A single tyrosine stands out on the face of the target considered here, the only aromatic side chain in a patch otherwise made of charged, small and polar groups. The target is the N-terminal domain of a PadR-type transcription regulator from Actinomycetes, a family whose N-terminal domains typically bind DNA. The binder is a minibinder of 83 residues.

Target sequence: MAAQSRDTTNEAIDITTAANGSPAAVTPEEREWLDHRVESWVETYKKSMLTPIALSLVATHQPAEISTIAEAVTAATGWQITERGLYRTIKRLQDSGFLVSTAVDAPRTGAKRKLLSLTPLGASYLSGIKGSLVEVPEER

Starting binder sequence: MSLYEKIHALLLEVYSKYVPEISDQLKIFIQYAAQLIEDKFEAGGMSDEQVLEFGRGFFDPDLPEAAEEFAEALLEIYKELMQ

This is the structural model for those sequences.
Amino acid sequence: MAAQSRDTTNEAIDITTAANGSPAAVTPEEREWLDHRVESWVETYKKSMLTPIALSLVATHQPAEISTIAEAVTAATGWQITERGLYRTIKRLQDSGFLVSTAVDAPRTGAKRKLLSLTPLGASYLSGIKGSLVEVPEER
Amino acid sequence: MSLYEKIHALLLEVYSKYVPEISDQLKIFIQYAAQLIEDKFEAGGMSDEQVLEFGRGFFDPDLPEAAEEFAEALLEIYKELMQ
Repeated sequence: MAAQSRDTTNEAIDITTAANGSPAAVTPEEREWLDHRVESWVETYKKSMLTPIALSLVATHQPAEISTIAEAVTAATGWQITERGLYRTIKRLQDSGFLVSTAVDAPRTGAKRKLLSLTPLGASYLSGIKGSLVEVPEER
Repeated sequence: MSLYEKIHALLLEVYSKYVPEISDQLKIFIQYAAQLIEDKFEAGGMSDEQVLEFGRGFFDPDLPEAAEEFAEALLEIYKELMQ
């Protein structure tokens, strides 16, 4: 049986600053790799969480323009969500029947503006997601 | 030319350089974006860097040159508006 390679321990010379009694320090290369892995995971988490956050903020502000929701998302999370990224999430939620928009004429120009509201299906979806969220258990 | 029309034309111009065709979905996004930017600019109170960061957000991260081109041109529109 071919045991799959473990780490490359002959390259794991301890050159780090484990001065605080921490577990064995990682190399600079391992640190860079680890930082990238964490960053990638966090981006996936943010993309997944945008759905319940957007739904919740629509529920709070409805009926509301997308611009109002965009400001609320930024205020609630501090994330640097692009306007295009938020638009795509809102569009997906509309196409799935979780949000609905109605057109309203702007008073000055007559231009159509869209106001978002949560559907009953969207409220159920939000409730289901919120009921499934967990906190990471604390280490001992 | 109205502020909306200037921004809409700029979005269309920059997207036309960087995507092979402007889909119907993209046209709708451009209309939304132009309206949102007009509303934000009429409210005022943005620094140059705030305008640049705001403008970059209307393009995918995969299109960094488009985002910067748009943001810089958008800042010039904002500066003209605030004079």

That tyrosine is Y87 of the target. On the helices around it lie two acids, E71 and E83, and three bases, R84, R88 and K91, with I66, S67 and A70 close by. Strands supply A106, A111, K112, R113 and K114, and loops add T82, R108 and T109. A binder here has to match both signs of charge and still find something to do with its greasy side chains.

Structures and outcomes alike were computed from modelled interfaces, not measured at the bench, so whether any of these designs really binds is unknown. The starting binder could not be placed reliably on the target, which means that no contacts could be read for it. Each trial was compared with the parent sequence, the best-ranked design at that point.

Trial 1 made one substitution, F29→R, in helix 2 of the binder. It was predicted to weaken binding, and the parent sequence stayed as it was. The substitution replaced a greasy aromatic ring with a long, positively charged chain. Neither version had a dependable placement, so the contacts cannot explain the loss; the missing ring is one possible reason.

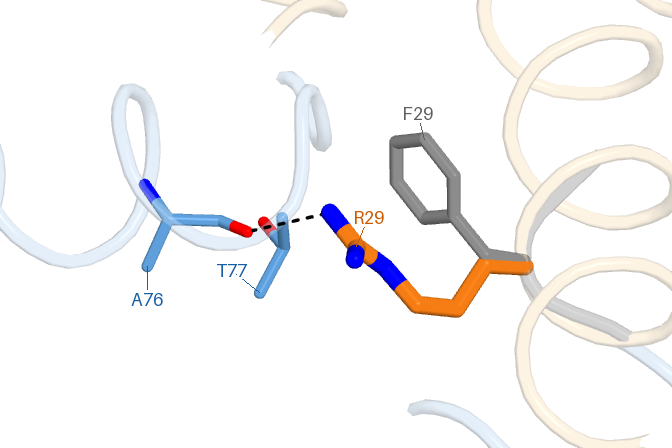
Close-up of F29→R with the old binder laid onto the new pose: old side chain gray, new one orange, target residues A76 and T77 blue. Here and below, any dashes link polar atoms that lie close in one sampled model; some don't hold up in repeat predictions, and the text doesn't count them.

Trial 2 combined L36→Y, E38→Y and E42→K, all in helix 2. Computed binding went down, and none of the three was kept. Together they added two aromatic rings, removed two acids and introduced a base. With no trustworthy interface before or after, the drop cannot be assigned to any one of them.

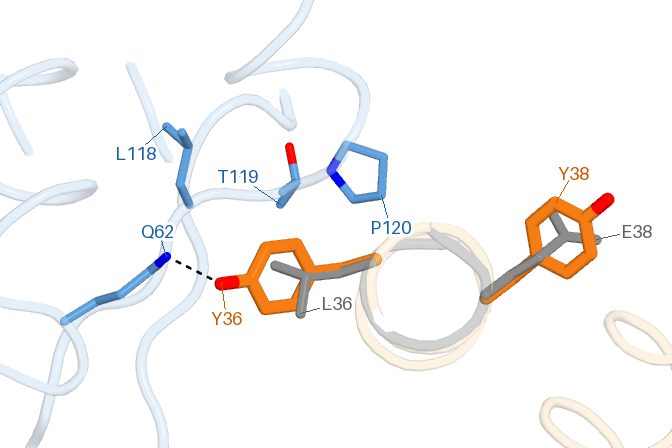
Close-up of L36→Y and E38→Y, with the old binder laid onto the new pose and target residues Q62, L118, T119 and P120 drawn.

Trial 3 joined Y15→S in helix 1 to E53→Q and F54→M in helix 3. The set was disfavored by the calculation and was dropped. It cost the binder two aromatic rings and one negative charge. Whether any of these side chains faced the target could not be told, so the result remains unexplained.

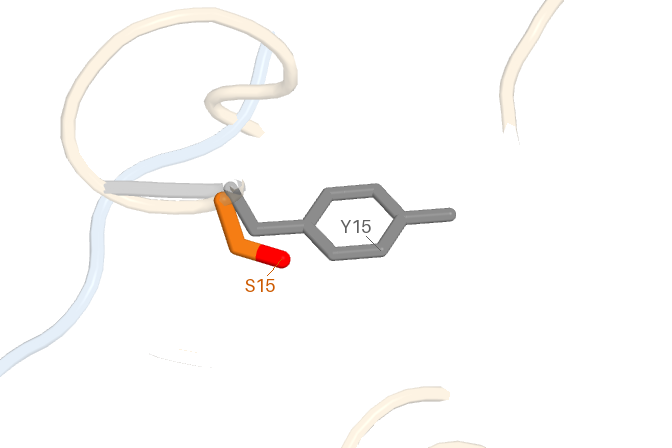
Close-up of Y15→S, with the old binder laid onto the new pose and no target residue close enough to be drawn.

Trial 4 brought in L26→Q, L36→I and D39→S, again all in helix 2. This combination was expected to reduce affinity, and the parent sequence carried on unchanged. One greasy residue became polar, one changed only its shape, and one acid lost its charge. The modelled placement was still too uncertain to say which mattered.

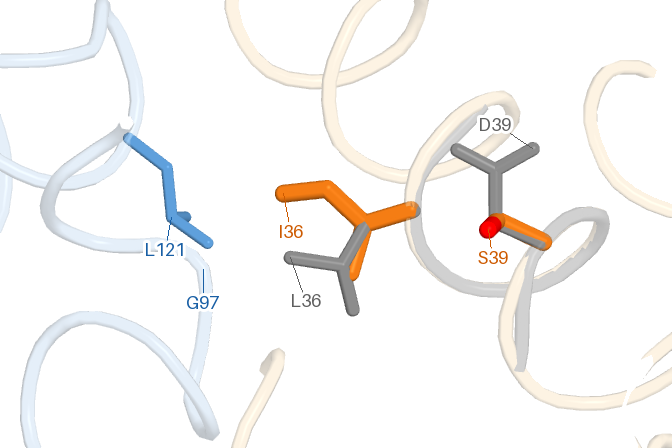
Close-up of L36→I and D39→S, with the old binder laid onto the new pose and target residues G97 and L121 drawn.

Trial 5 tested K40→G in helix 2, E53→D in helix 3 and D60→E in the loop that follows helix 3. Computed binding fell, so the three were set aside. Two of them merely exchanged one acid for another, while K40→G removed a whole charged side chain. That makes K40→G the most drastic change, but nothing here isolates its effect.

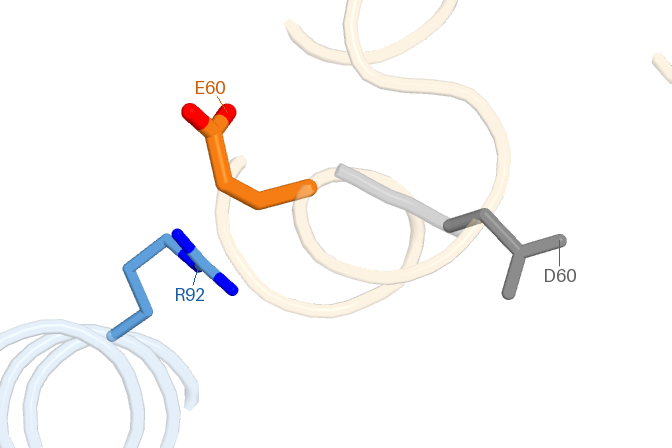
Close-up of D60→E, with the old binder laid onto the new pose and target residue R92 drawn.

Trial 6 put Y32→F in helix 2 together with F54→I in helix 3 and D60→E in the loop. The calculation ranked the result below the parent sequence, which was retained. The set removed a hydroxyl group, replaced an aromatic ring with a branched chain and lengthened an acid. Without a reliable interface, there were no contacts to account for the outcome.

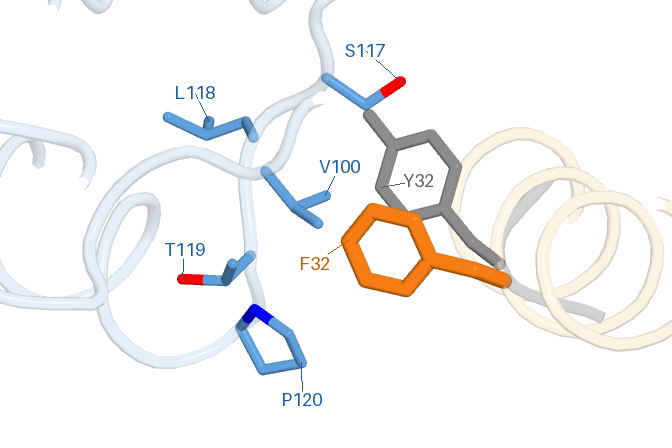
Close-up of Y32→F, with the old binder laid onto the new pose and target residues V100, S117, L118, T119 and P120 drawn.

Trial 7 returned to helix 2 with F29→M alone. This too was predicted to weaken binding, and F29 stayed. Methionine is greasy but has no ring, so the two single substitutions tried here, one charged and one not, share the loss of aromaticity. That may be why both did worse, though no contact was available to confirm it.

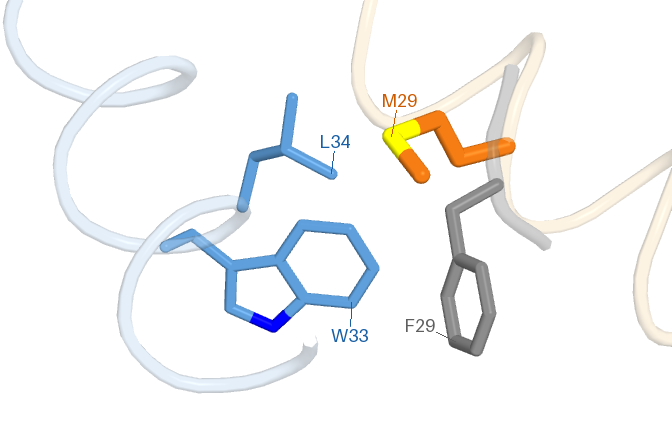
Close-up of F29→M, with the old binder laid onto the new pose and target residues W33 and L34 drawn.

Trial 8 changed helix 1 by Y15→W. It was disfavored by the calculation, and Y15 remained. Here aromaticity was preserved while the side chain grew larger and lost its hydroxyl group. The placement was again unreliable, so the reason is unknown.

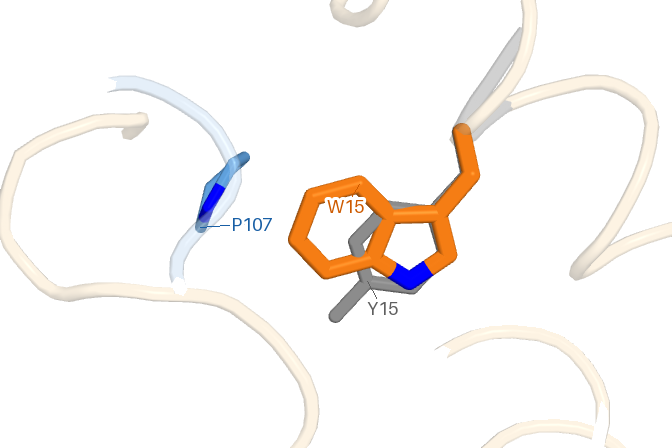
Close-up of Y15→W, with the old binder laid onto the new pose and target residue P107 drawn.

Trial 9 made the single substitution L36→R in helix 2. It was predicted to strengthen binding by a large margin and became the new parent sequence. The model now gave a confident placement. R36 lay against the target's S67, E71 and E83 and formed salt bridges with both acids. A positive charge between two negative ones is a likely reason for the gain, since leucine could offer neither acid a partner.

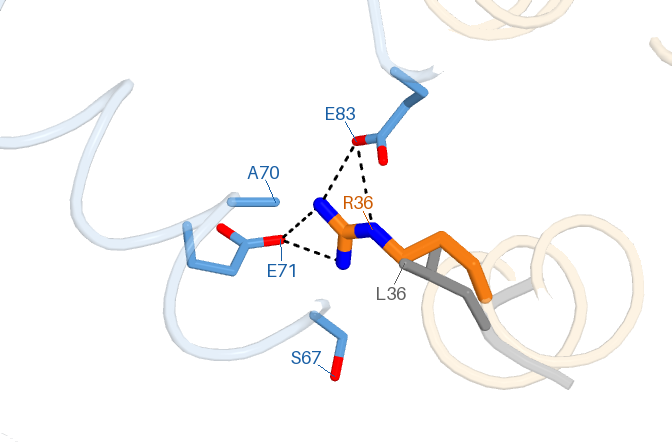
Close-up of L36→R with target residues S67, A70, E71 and E83 drawn.

Trial 10 kept R36 and added I28→E, also in helix 2. Computed binding went up, and E28 was carried forward. The isoleucine had made only marginal contact with the target's Y87. The glutamate instead formed salt bridges with K91 and K114. A negative charge probably suits this basic corner better than a greasy side chain with little to cover.

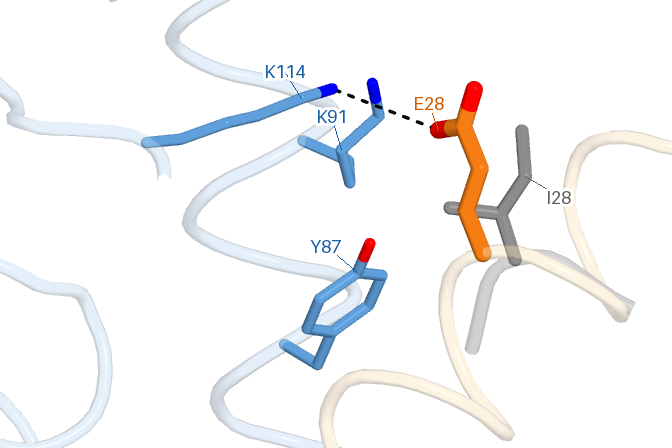
Close-up of I28→E with target residues Y87, K91 and K114 drawn.

Trial 11 tested Y32→F by itself, now with a confident interface to read. It was expected to reduce affinity, so Y32 was kept. The tyrosine had rested on the target's I66, S67 and Y87 and made a hydrogen bond to E83. Phenylalanine held on to I66 and Y87 but lost S67 and the hydrogen bond. The two side chains differ only by a hydroxyl group, so its loss is the probable cause.

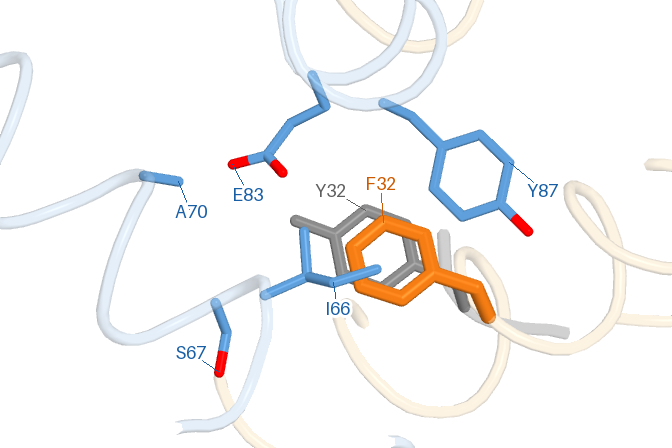
Close-up of Y32→F with target residues I66, S67, A70, E83 and Y87 drawn.

Trial 12 combined Q25→E and E38→Y in helix 2 with G57→T in helix 3. The set was favored by the calculation, and all three joined the parent sequence. Q25 and E38 had made no steady contact with the target. E25 formed a salt bridge with R84 and lay against K91, while Y38 reached T109. T57 gained side-chain contact with T82 and E83 and kept the backbone-to-backbone hydrogen bonds that G57 had made with E83 and R84. Elsewhere, F29 now touched E83, and Q35 touched A106 and T109, but F54 lost E83 and D60 lost its salt bridge with R84. The added contacts may explain the gain, but the three substitutions were not separated.

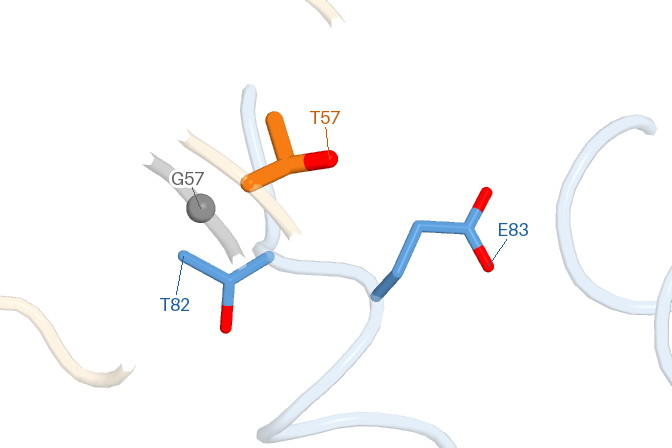
Close-up of G57→T with target residues T82 and E83 drawn.

Trial 13 made P61→L in the loop after helix 3. Computed binding was essentially unchanged, and the parent sequence kept its proline. Both side chains rested on the target's T82. That shared contact fits the flat result: either greasy residue seems able to fill the spot.

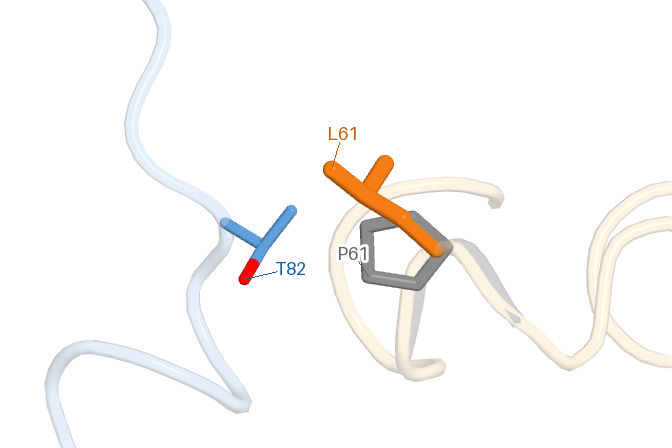
Close-up of P61→L with target residue T82 drawn.

Trial 14 joined R36→E in helix 2, F54→K in helix 3 and D60→K in the loop. Computed binding went down sharply, and all three were rejected. R36 had held both E71 and E83; E36 kept only S67 and set a negative charge near E83. K54 did gain a salt bridge with E83, where F54 had made only slight contact. K60, however, gave up D60's salt bridge with R88 for a marginal touch on I81 and T82. T57 also lost its side-chain contacts and its backbone hydrogen bond with R84, while L26 gained contact with R84 and D62 with T82. Mismatched charge is a plausible cause, though the shares of the three cannot be divided.

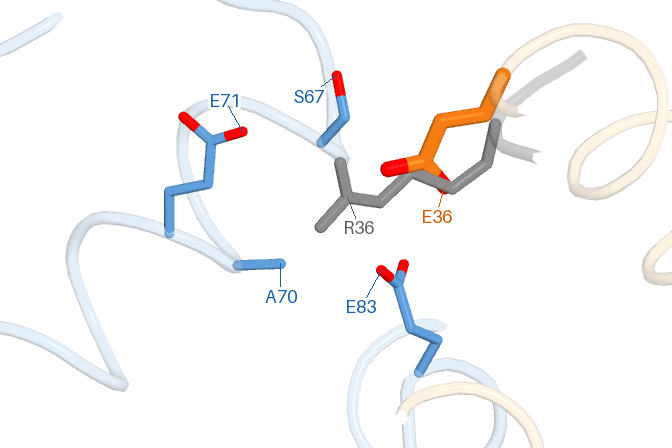
Close-up of R36→E with target residues S67, A70, E71 and E83 drawn.

Trial 15 tried E28→D in helix 2. It made no real difference to predicted binding, and E28 stayed. The shorter aspartate lost the salt bridges with K91 and K114 and only grazed Y87. Since the ranking held, those direct pairings may matter less than simply having an acid in this basic neighborhood.

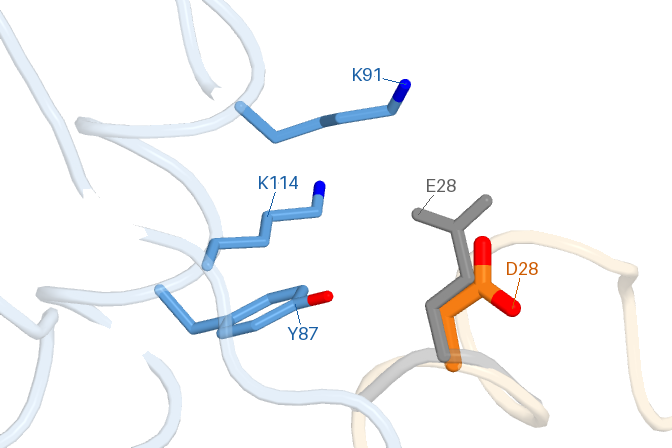
Close-up of E28→D with target residues Y87, K91 and K114 drawn.

Trial 16 brought together Y32→W and R36→Y in helix 2 and D60→R in the loop. The combination was predicted to weaken binding, and the parent sequence was retained. W32 touched I66, S67, E83 and Y87 but lost the hydrogen bond to E83. Y36 kept S67 and E83 and made a hydrogen bond to E71, yet both of R36's salt bridges were gone. R60 placed a positive charge near R88, where D60 had formed a salt bridge, and the binder's D39 now sat near the target's E65, also acidic. Lost charge pairing probably contributed, in a proportion that cannot be settled.

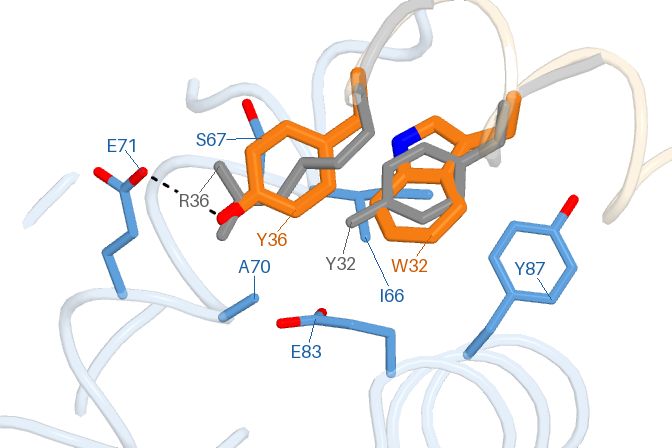
Close-up of R36→Y and Y32→W with target residues I66, S67, A70, E71, E83 and Y87 drawn.

Trial 17 made E25→A, F29→I and K40→R, all in helix 2. It was strongly disfavored by the calculation, and nothing was carried forward. In the parent sequence, E25 paired with R84 and lay against K91, F29 covered E83, R84 and Y87, and K40 formed a salt bridge with E71. The new design lost its reliable placement, so its contacts could not be compared. Removing the acid and the aromatic ring together may have been costly, but neither was tested apart here.

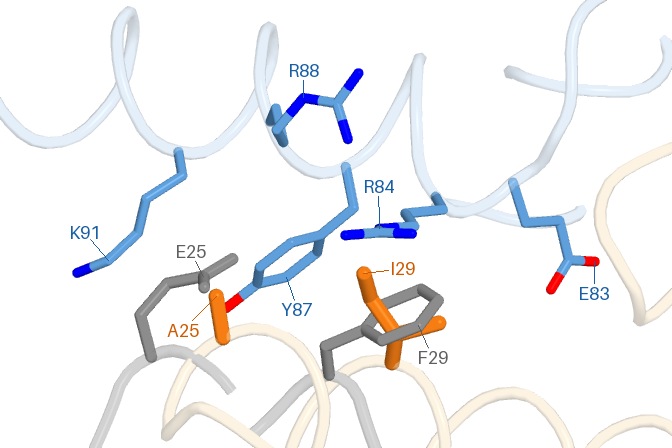
Close-up of F29→I and E25→A with target residues E83, R84, Y87, R88 and K91 drawn.

Trial 18 combined H8→K in helix 1, Q35→L in helix 2 and Q50→E in helix 3. Predicted binding stayed about level, and the parent sequence was left alone. Positions 8 and 50 made no steady contact with the target before or after. Q35 had touched A106, T109, A111 and R113 and made a hydrogen bond to T109; L35 kept all but A111 and lost the hydrogen bond. P61 also lost T82. The remaining greasy contact may have offset what was lost.

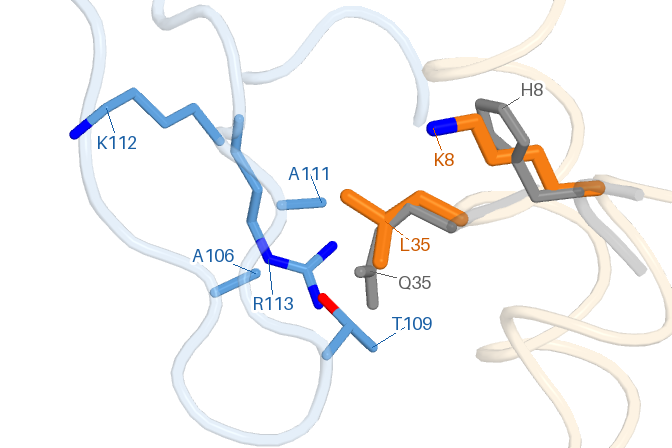
Close-up of Q35→L and H8→K with target residues A106, T109, A111, K112 and R113 drawn.

The best design overall was therefore the parent sequence set in trial 12. It carried Q25→E, I28→E, L36→R, E38→Y and G57→T, and it ranked far above the starting binder, with a confident predicted interface.

Final binder sequence: MSLYEKIHALLLEVYSKYVPEISDELKEFIQYAAQRIYDKFEAGGMSDEQVLEFGRTFFDPDLPEAAEEFAEALLEIYKELMQ

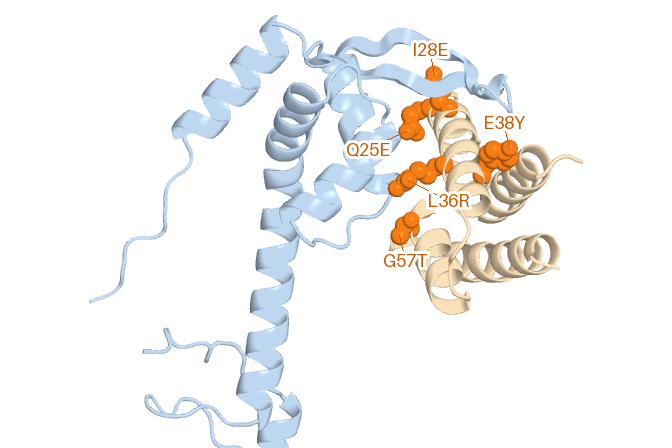
The whole final complex, target pale blue and binder pale orange, with the side chains that differ from the start as orange spheres.

What this target wants, according to the predictions, is a binder whose second helix carries most of the interface with its charges correctly paired. Position 36 has the clearest case: they favor arginine, facing E71 and E83. Leucine ranked far lower in a direct comparison, and tyrosine, isoleucine and glutamate appeared only in combinations that lost. At position 28 they favor an acid near K91 and K114, with glutamate and aspartate about equal.

Position 29 appears to need an aromatic ring against E83, R84 and Y87; arginine and methionine each did worse alone, as did isoleucine in company. Position 32 is best left as tyrosine, which covers I66 and Y87 and bonds to E83.

Support is weaker where substitutions arrived together. Glutamate at 25, facing R84, tyrosine at 38, on T109, and threonine at 57, by T82 and E83, came as a winning set. An acid at 60 pairs with R88, and the bases tried there lost only in mixed sets. K40 and E42 form salt bridges with E71 and R108, but neither was tested alone. Y4 and Q31 also reach the strands, and F58 touches E83; none of these three was varied. Positions 35 and 61 look more forgiving.

The predictions advise against placing an acid near E71 and E83, a base near R88, or a ringless side chain at position 29.